# A nanobody against the loops and helix of a cupin domain

A protein surface rich in carboxylates and exposed backbone poses a chemical problem: a binder that displaces water from these groups must offer them new partners. The site considered here, on a cupin domain-containing protein from the Bacteroidota/Chlorobiota group, mixed such groups with a few nonpolar side chains.

Target sequence: MKNNSKIIRAHNYTWEGVGRKQYKTDGTAFRDIERFSLLGEGEGELELNCQTRYFEVQPGGYSSLEYHRHPHTVVIIRGSGSMVLGDEVHELNMHDVVYVSPETLHQFHADRGEPLGFLCVVDRYRDKPTVPDPDQAESMLRGTPAEKKARL

Starting nanobody (VHH): QVQLVETGGGLVQPGGSLRLSCTASGFKLRHFNMHWVRQAPGKGLEWLSGIGLSSGTIFYADSVKGRFTISRDNAKNTLYLQMNSLQPDDTAVYFCAKGLQPGNLGGLKYWGQGTQVTVSS

Predicted complex (target, then binder):
Amino acid sequence: MKNNSKIIRAHNYTWEGVGRKQYKTDGTAFRDIERFSLLGEGEGELELNCQTRYFEVQPGGYSSLEYHRHPHTVVIIRGSGSMVLGDEVHELNMHDVVYVSPETLHQFHADRGEPLGFLCVVDRYRDKPTVPDPDQAESMLRGTPAEKKARL
Amino acid sequence: QVQLVETGGGLVQPGGSLRLSCTASGFKLRHFNMHWVRQAPGKGLEWLSGIGLSSGTIFYADSVKGRFTISRDNAKNTLYLQMNSLQPDDTAVYFCAKGLQPGNLGGLKYWGQGTQVTVSS
């Protein structure tokens, strides 16, 4: 019987035995973001009802502008940045904790000259995110604080 | 110009039913989370229900769960509230509201003039 307890050792924002998934794509809904799938997808982890991922956004980069039914729990563990949350823009600093409630538009930005790295905990079984089309995004954001920050 | 127009209120006996409608103009209903709220005489706003952008994302306040049903028809740009088992405590002006976050009052940007619901024997 396998022992499912484990420690994943970190070394300067990488994790032993965890693959880096890097997204460097011009003309997409996101830019210069990396993902490490830390817990919840591995063999012997099926008892977890959640998944823990680390995302790192390089300076000038951003995550997808999206909404979905499942919530996020986010802890900032590297650097600083900002985010679109609903129709607002909020600065993000080290150790800030963010709850993204169901159906709340959100996007993370590394826009303060350094990487933005955060832990993200989500439901194991969850809906797929929706990226609003340009018409919907305009409708949601025009005249709001987030209008100029949001990137499709 | 953004407008929300509530209709369907009226006088009803305890235990009765009403269906409220909220027709939106100046924006597409399908782009926003939508809500019903009410204000009883002499009281503040009470959030009742919200319907989200994603299919099946619906929230109810405990006071109305099981009795009220929110829905929308995006083609008609109309939000609905089916109200069953009405009680005198449900007497209020009912408003629909536009917001970005379901489940609370904090994201509400606009609401209409409201429609009066009166439950009395």

All structures and outcomes were predicted by computer, and no binding was measured. Residues were numbered sequentially along each chain, rather than by an antibody scheme. Each design was made from the best one so far, called the baseline. Residues belong to the binder unless identified as the target's.

## CDR2 and CDR3 at the target's loops

With L53M and Q101S, the binder was predicted to bind more avidly than the starting design. M53 kept leucine's packing against target Y67, reached target M140 and formed a backbone hydrogen bond to target E103. S101 only grazed target T104, where glutamine had packed. Methionine's flexible reach may have helped, though its effect was not isolated. Both substitutions entered the baseline.

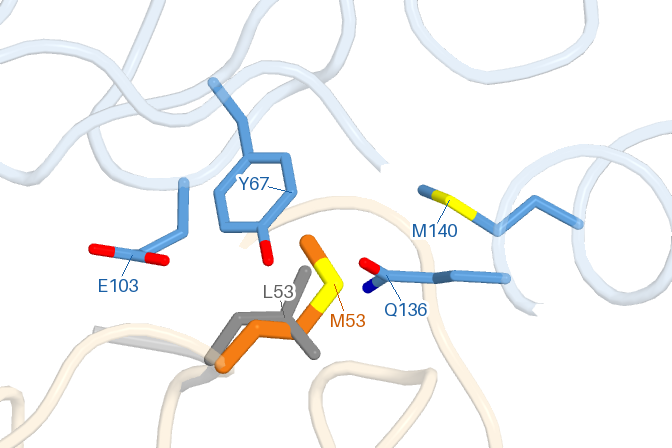
L53M beside target Y67, E103 and M140, with the old side chain gray, the new one orange and target residues blue. In every panel, a dashed line is a polar contact in that particular model; some don't hold up in repeat predictions, and the text doesn't count them.

Relative to this baseline, H31S, L100Y and S101T greatly weakened the modelled association. S31 kept a hydrogen bond to target S139 but lost histidine's packing along that helix. Y100 gave up leucine's contacts with target G86 and D87, while T101 remained peripheral. Lost packing was a plausible cause.

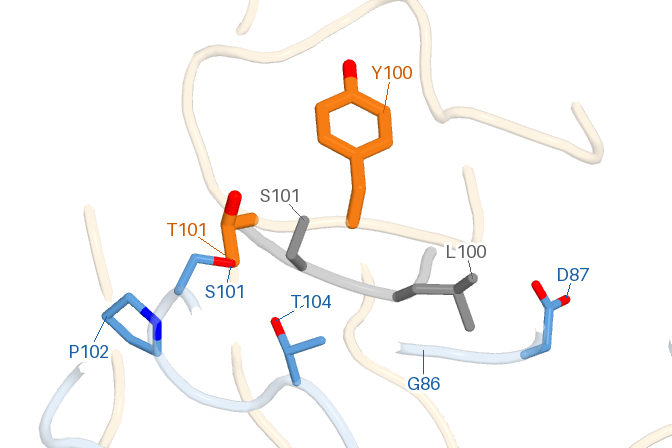
L100Y and S101T near target G86, D87 and T104.

Carrying G52E and L100Y, the complex appeared far less stable, and the binder could not be placed reliably. G52 had lain just against target E103, so a glutamate there may have introduced both crowding and repulsion.

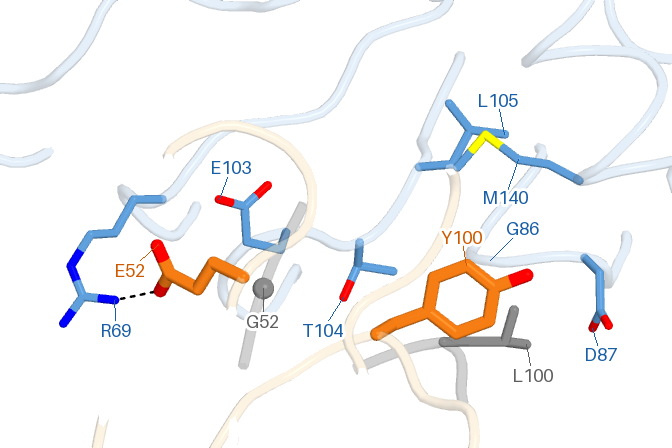
G52E and L100Y with target G86, D87 and E103.

## CDR1 and its neighbouring loops

H31D, S54D and S55G were likely a major setback, leaving no dependable binding geometry. H31 had packed against target D135, S54 had hydrogen-bonded to target E103, and S55 had made a backbone hydrogen bond to target R69. Each new aspartate therefore risked facing another carboxylate.

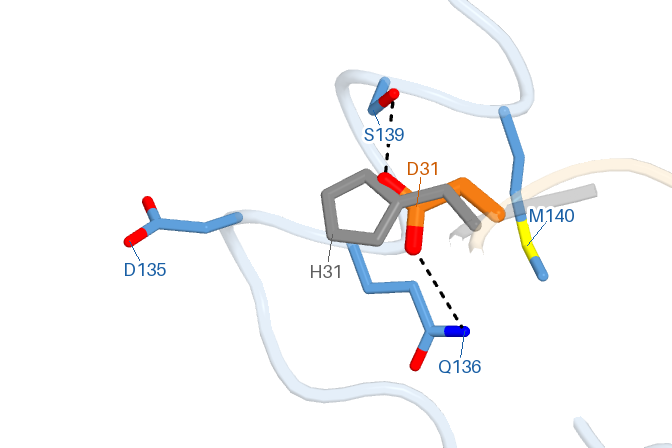
H31D beside target D135, Q136 and S139.

The binder with N33H, G52Q and M53V was expected to bind far less avidly, and its position became uncertain. In the baseline, all three positions had bordered target E103, whose backbone hydrogen-bonded with N33. Larger residues at 33 and 52 may not have fitted.

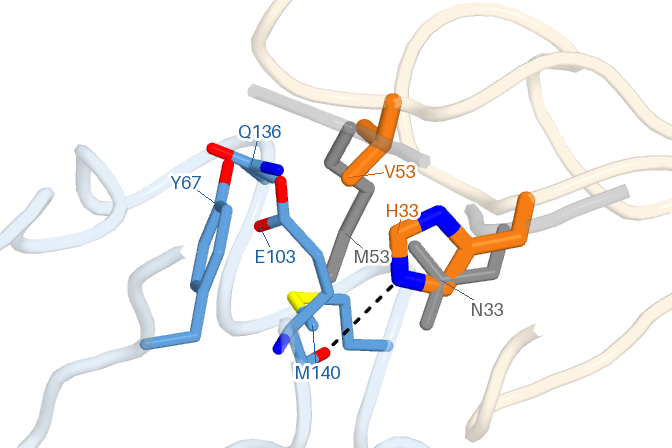
M53V and N33H with target Y67, E103 and M140.

H31N, S54K and P102Y weakened the predicted association. K54 reached well beyond serine, forming a salt bridge with target D127 and hydrogen bonds to target K128 and T130, while Y102 gained a backbone hydrogen bond to target S101. However, N31 covered less of the helix, K28 lost its salt bridge to target D135, and M53 lost its bond to target E103. The new contacts apparently did not repay these losses.

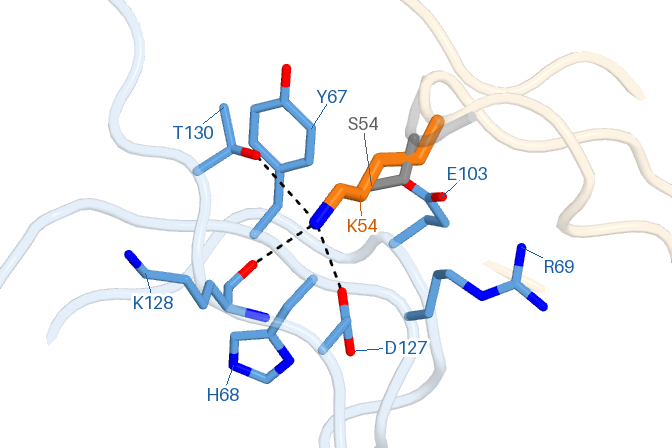
S54K among target E103, D127, K128 and T130.

With N33D and S101M, the complex appeared much less stable. M101 was as marginal as serine had been, but D33 replaced a hydrogen bond to the backbone of target E103 with a negative charge near that glutamate. Aspartate resembles asparagine in shape but lacks its side-chain donor, which suggested a poor chemical match.

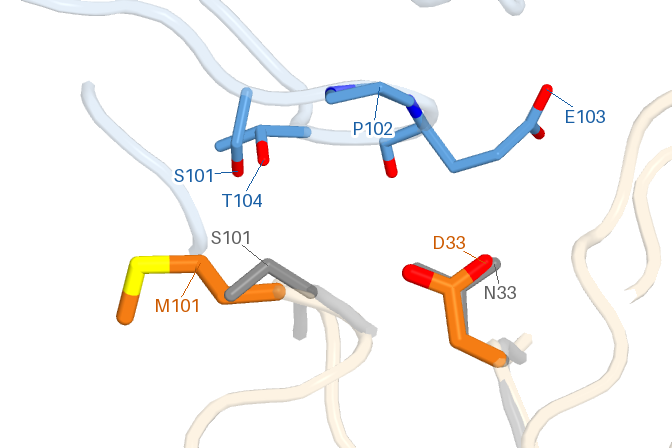
S101M and N33D near target S101, E103 and T104.

N33L, F59I and S101H were likely a large step backward. L33 packed against target E103 without hydrogen-bonding, I59 lost the aromatic ring's contact with target P102, and H101 hardly engaged. M53 also lost touch with target M140.

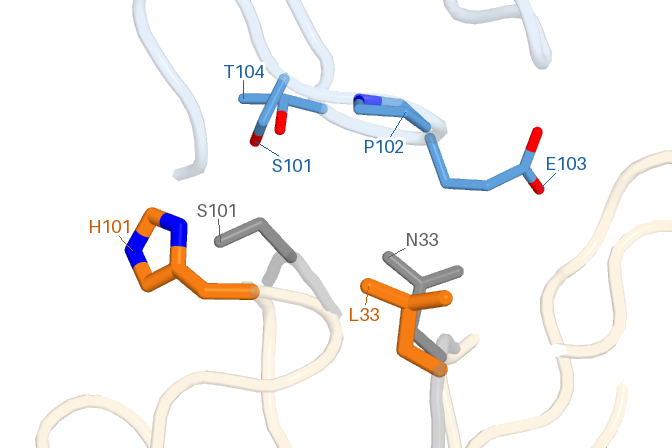
S101H and N33L beside target P102, E103 and T104.

## The CDR2 tip and the target helix

With M53P and S54L, the binder was predicted to bind far less avidly, and no trustworthy pose emerged. Both original residues had made backbone hydrogen bonds to target E103. Proline restricts the backbone and removes its NH, while leucine lacks serine's hydroxyl, so either could have disrupted that arrangement.

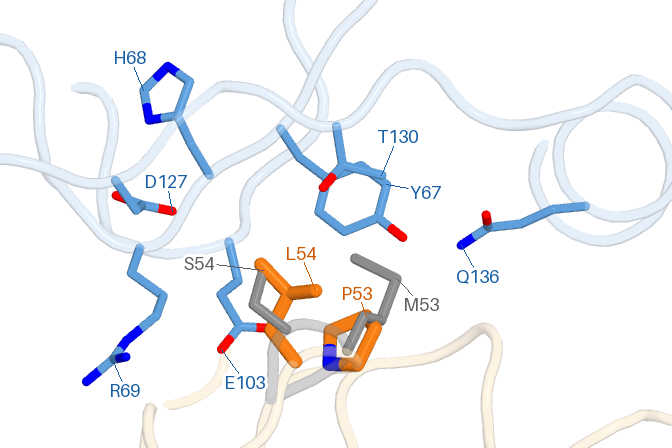
S54L and M53P with target Y67, R69 and E103.

H31L, S54K and S55E sharply weakened the computed association. K54 again reached target D127, and E55 retained the backbone bond to target R69. L31, however, packed only against target Q136, losing histidine's hydrogen bonds, and the salt bridge from K28 to target D135 disappeared. Once more, gains at 54 coincided with poorer helix coverage.

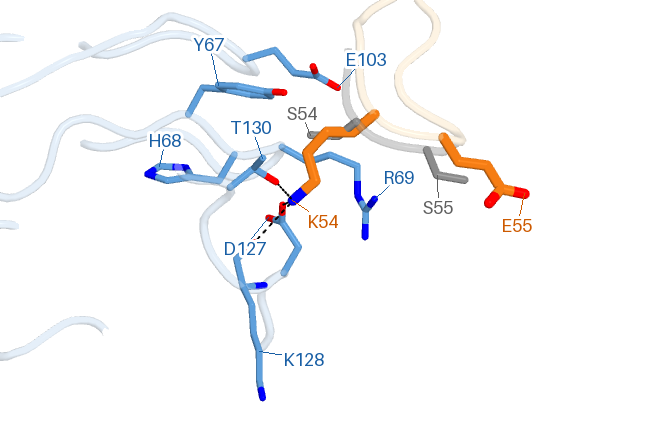
S54K and S55E near target R69, E103 and D127.

Carrying H31F, L100N and P102L, the complex appeared more stable than the baseline. F31 preserved ring packing across target D135, Q136 and S139, though without the hydrogen bond to that serine. N100 hydrogen-bonded to target D87, plausibly suiting a carboxylate better than leucine had. L102 kept contact with target E103 but not target P102. All three were carried forward, despite the loss of the K28 salt bridge and T57's hydrogen bond to target E103.

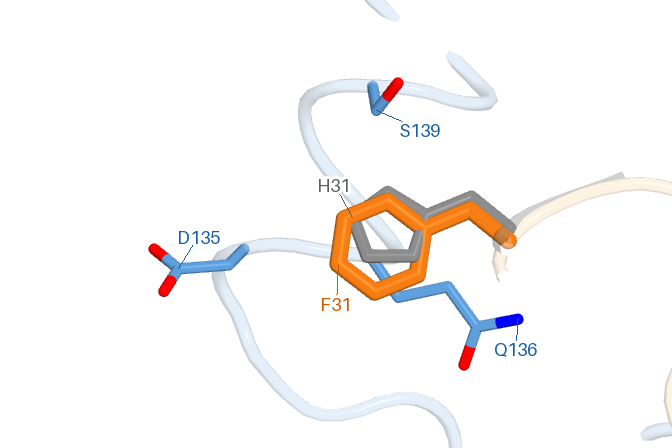
H31F against target D135, Q136 and S139.

S54H, L105I and G106R were likely a wash, so the baseline stood. H54 kept serine's bonds to target E103, added packing that included target Y67 and R69, and hydrogen-bonded to target T130. Positions 105 and 106 made no lasting contact before or after. The contacts did not explain the lack of gain.

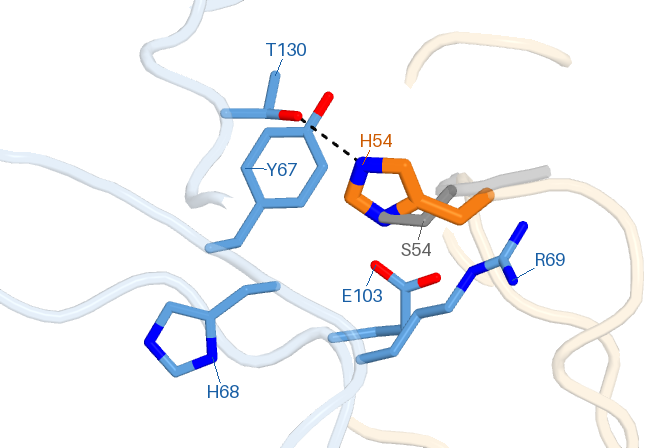
S54H among target Y67, R69, E103 and T130.

## Around target D87 and E103

The binder with N33L, N100D and L102N was expected to bind much less avidly. L33 again forfeited the hydrogen bond to the backbone of target E103, and N102 lost leucine's packing on that residue. D100 turned a hydrogen bond with target D87 into a probably repulsive meeting of like charges.

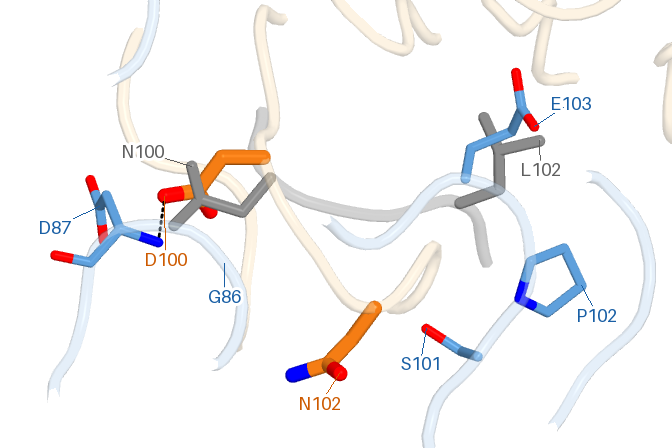
N100D and L102N near target D87, S101 and E103.

F27Y, F31Y and M53D greatly weakened the predicted association and left the pose unresolved. F27 had only brushed target S139, whereas F31 had lain along the helix. M53 had rested against target Y67, E103 and M140, where a short, charged aspartate seemed ill suited, although the tyrosines could also have contributed.

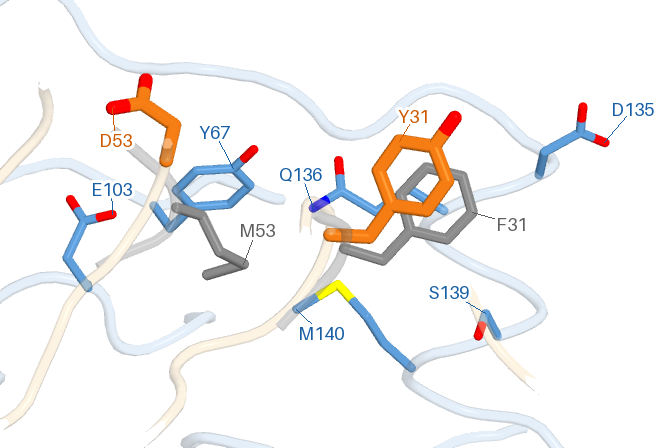
F31Y and M53D, laid onto the earlier design's pose, with target Y67, E103, Q136 and M140.

With G52K, S54N and T57E, the complex appeared far less stable and lacked a reliable geometry. All three original residues had adjoined target E103, which E57 might have repelled. Acidic, neutral and basic replacements of G52 had now all accompanied large losses, suggesting a shortage of space.

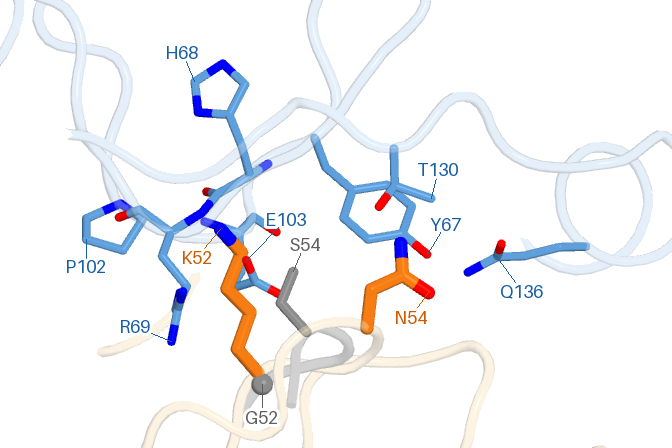
S54N and G52K, laid onto the earlier design's pose, near target Y67, R69 and E103.

## CDR3 and the target's strands

S54H, G99S and G106R were likely an improvement, and became the baseline. H54 again engaged target Y67, R69, E103 and T130. This time R106 formed a salt bridge with target E88 and a hydrogen bond to target H90, while N100 exchanged its bond to target D87 for bonds to the backbone of target G86 and L105. S99, like glycine, made no steady contact. Since S54H and G106R had brought no gain alongside L105I, either S99 or keeping the binder's L105 may have helped position CDR3.

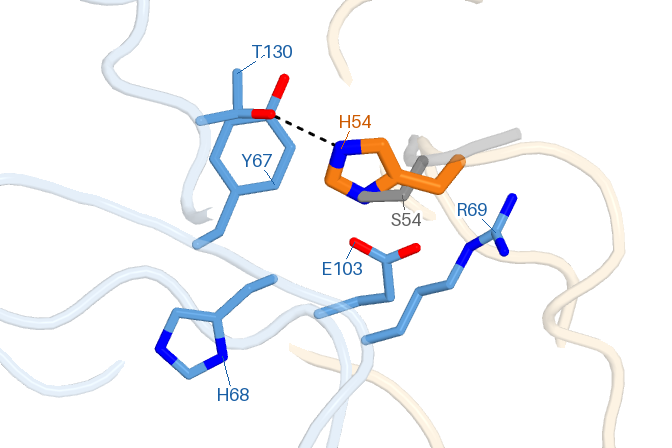
S54H with target Y67, H68, R69, E103 and T130.

With T57K, N100F and R106F, the binder was predicted to bind far less avidly and could not be docked with confidence. Phenylalanine could reproduce neither asparagine's side-chain hydrogen bonding nor arginine's pairing with target E88. Lysine also replaced a threonine that had regained its hydrogen bond to target E103.

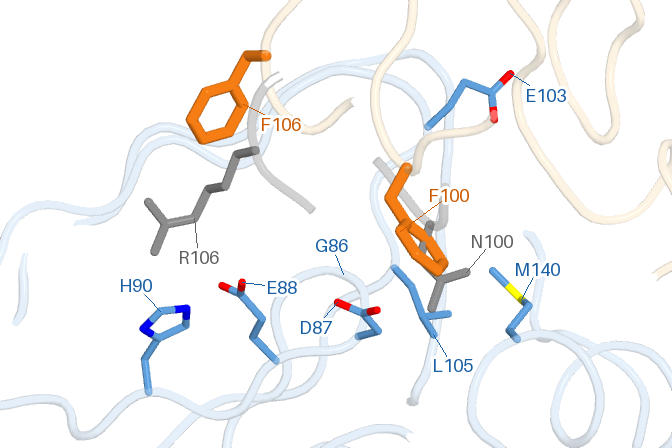
N100F and R106F near target G86, D87, E88 and H90.

F31H, H54S and N100L, all returns to starting residues, weakened the modelled association. H31 still covered the helix, but S54 lost target Y67 and T130, and L100 packed without asparagine's hydrogen bonds to the backbone of target G86 and M140. This supported F31, H54 and N100 as a group.

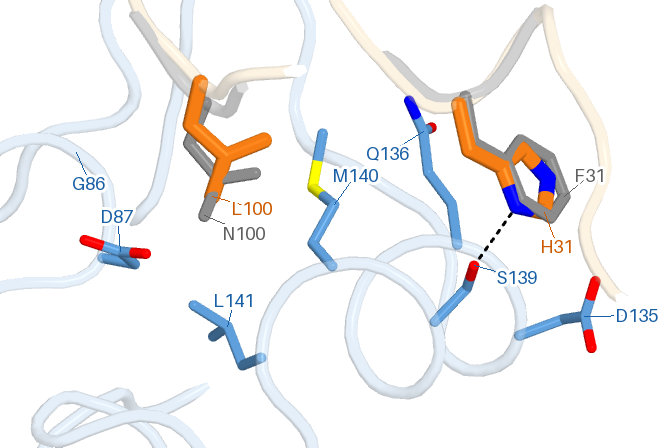
N100L and F31H with target G86, D87, Q136 and M140.

## The whole interface

The best design combined H31F, L53M, S54H, G99S, L100N, Q101S, P102L and G106R. It was predicted to bind far better than the starting nanobody, with a confidently modelled interface.

Final sequence: QVQLVETGGGLVQPGGSLRLSCTASGFKLRFFNMHWVRQAPGKGLEWLSGIGMHSGTIFYADSVKGRFTISRDNAKNTLYLQMNSLQPDDTAVYFCAKSNSLGNLRGLKYWGQGTQVTVSS

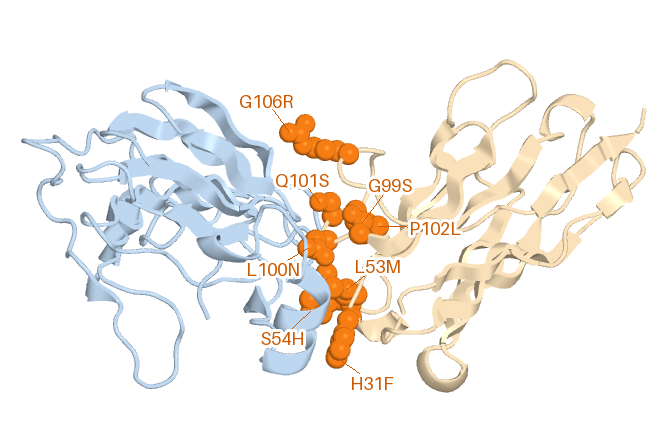
The final complex, with the target pale blue, the binder pale orange and side chains that differ from the start as orange spheres.

The predictions favored surrounding target E103 with hydrogen-bonding partners: N33 for its backbone, together with H54 and T57. Around this polar centre they favored packing, with F31 and F32 on the helix, flexible M53 against target Y67 and M140, and aromatic F59 on target P102. In CDR3, they favored a neutral amide at 100 and positive side chains at 106 and 109, facing target E88 and D87 respectively.

They disfavored acidic residues at 31, 33, 53 or 100, anything tried in place of G52 or N33, aromatic rings at 100, and reduced helix coverage at 31. Because substitutions always came in groups, these preferences remained inferences about combinations.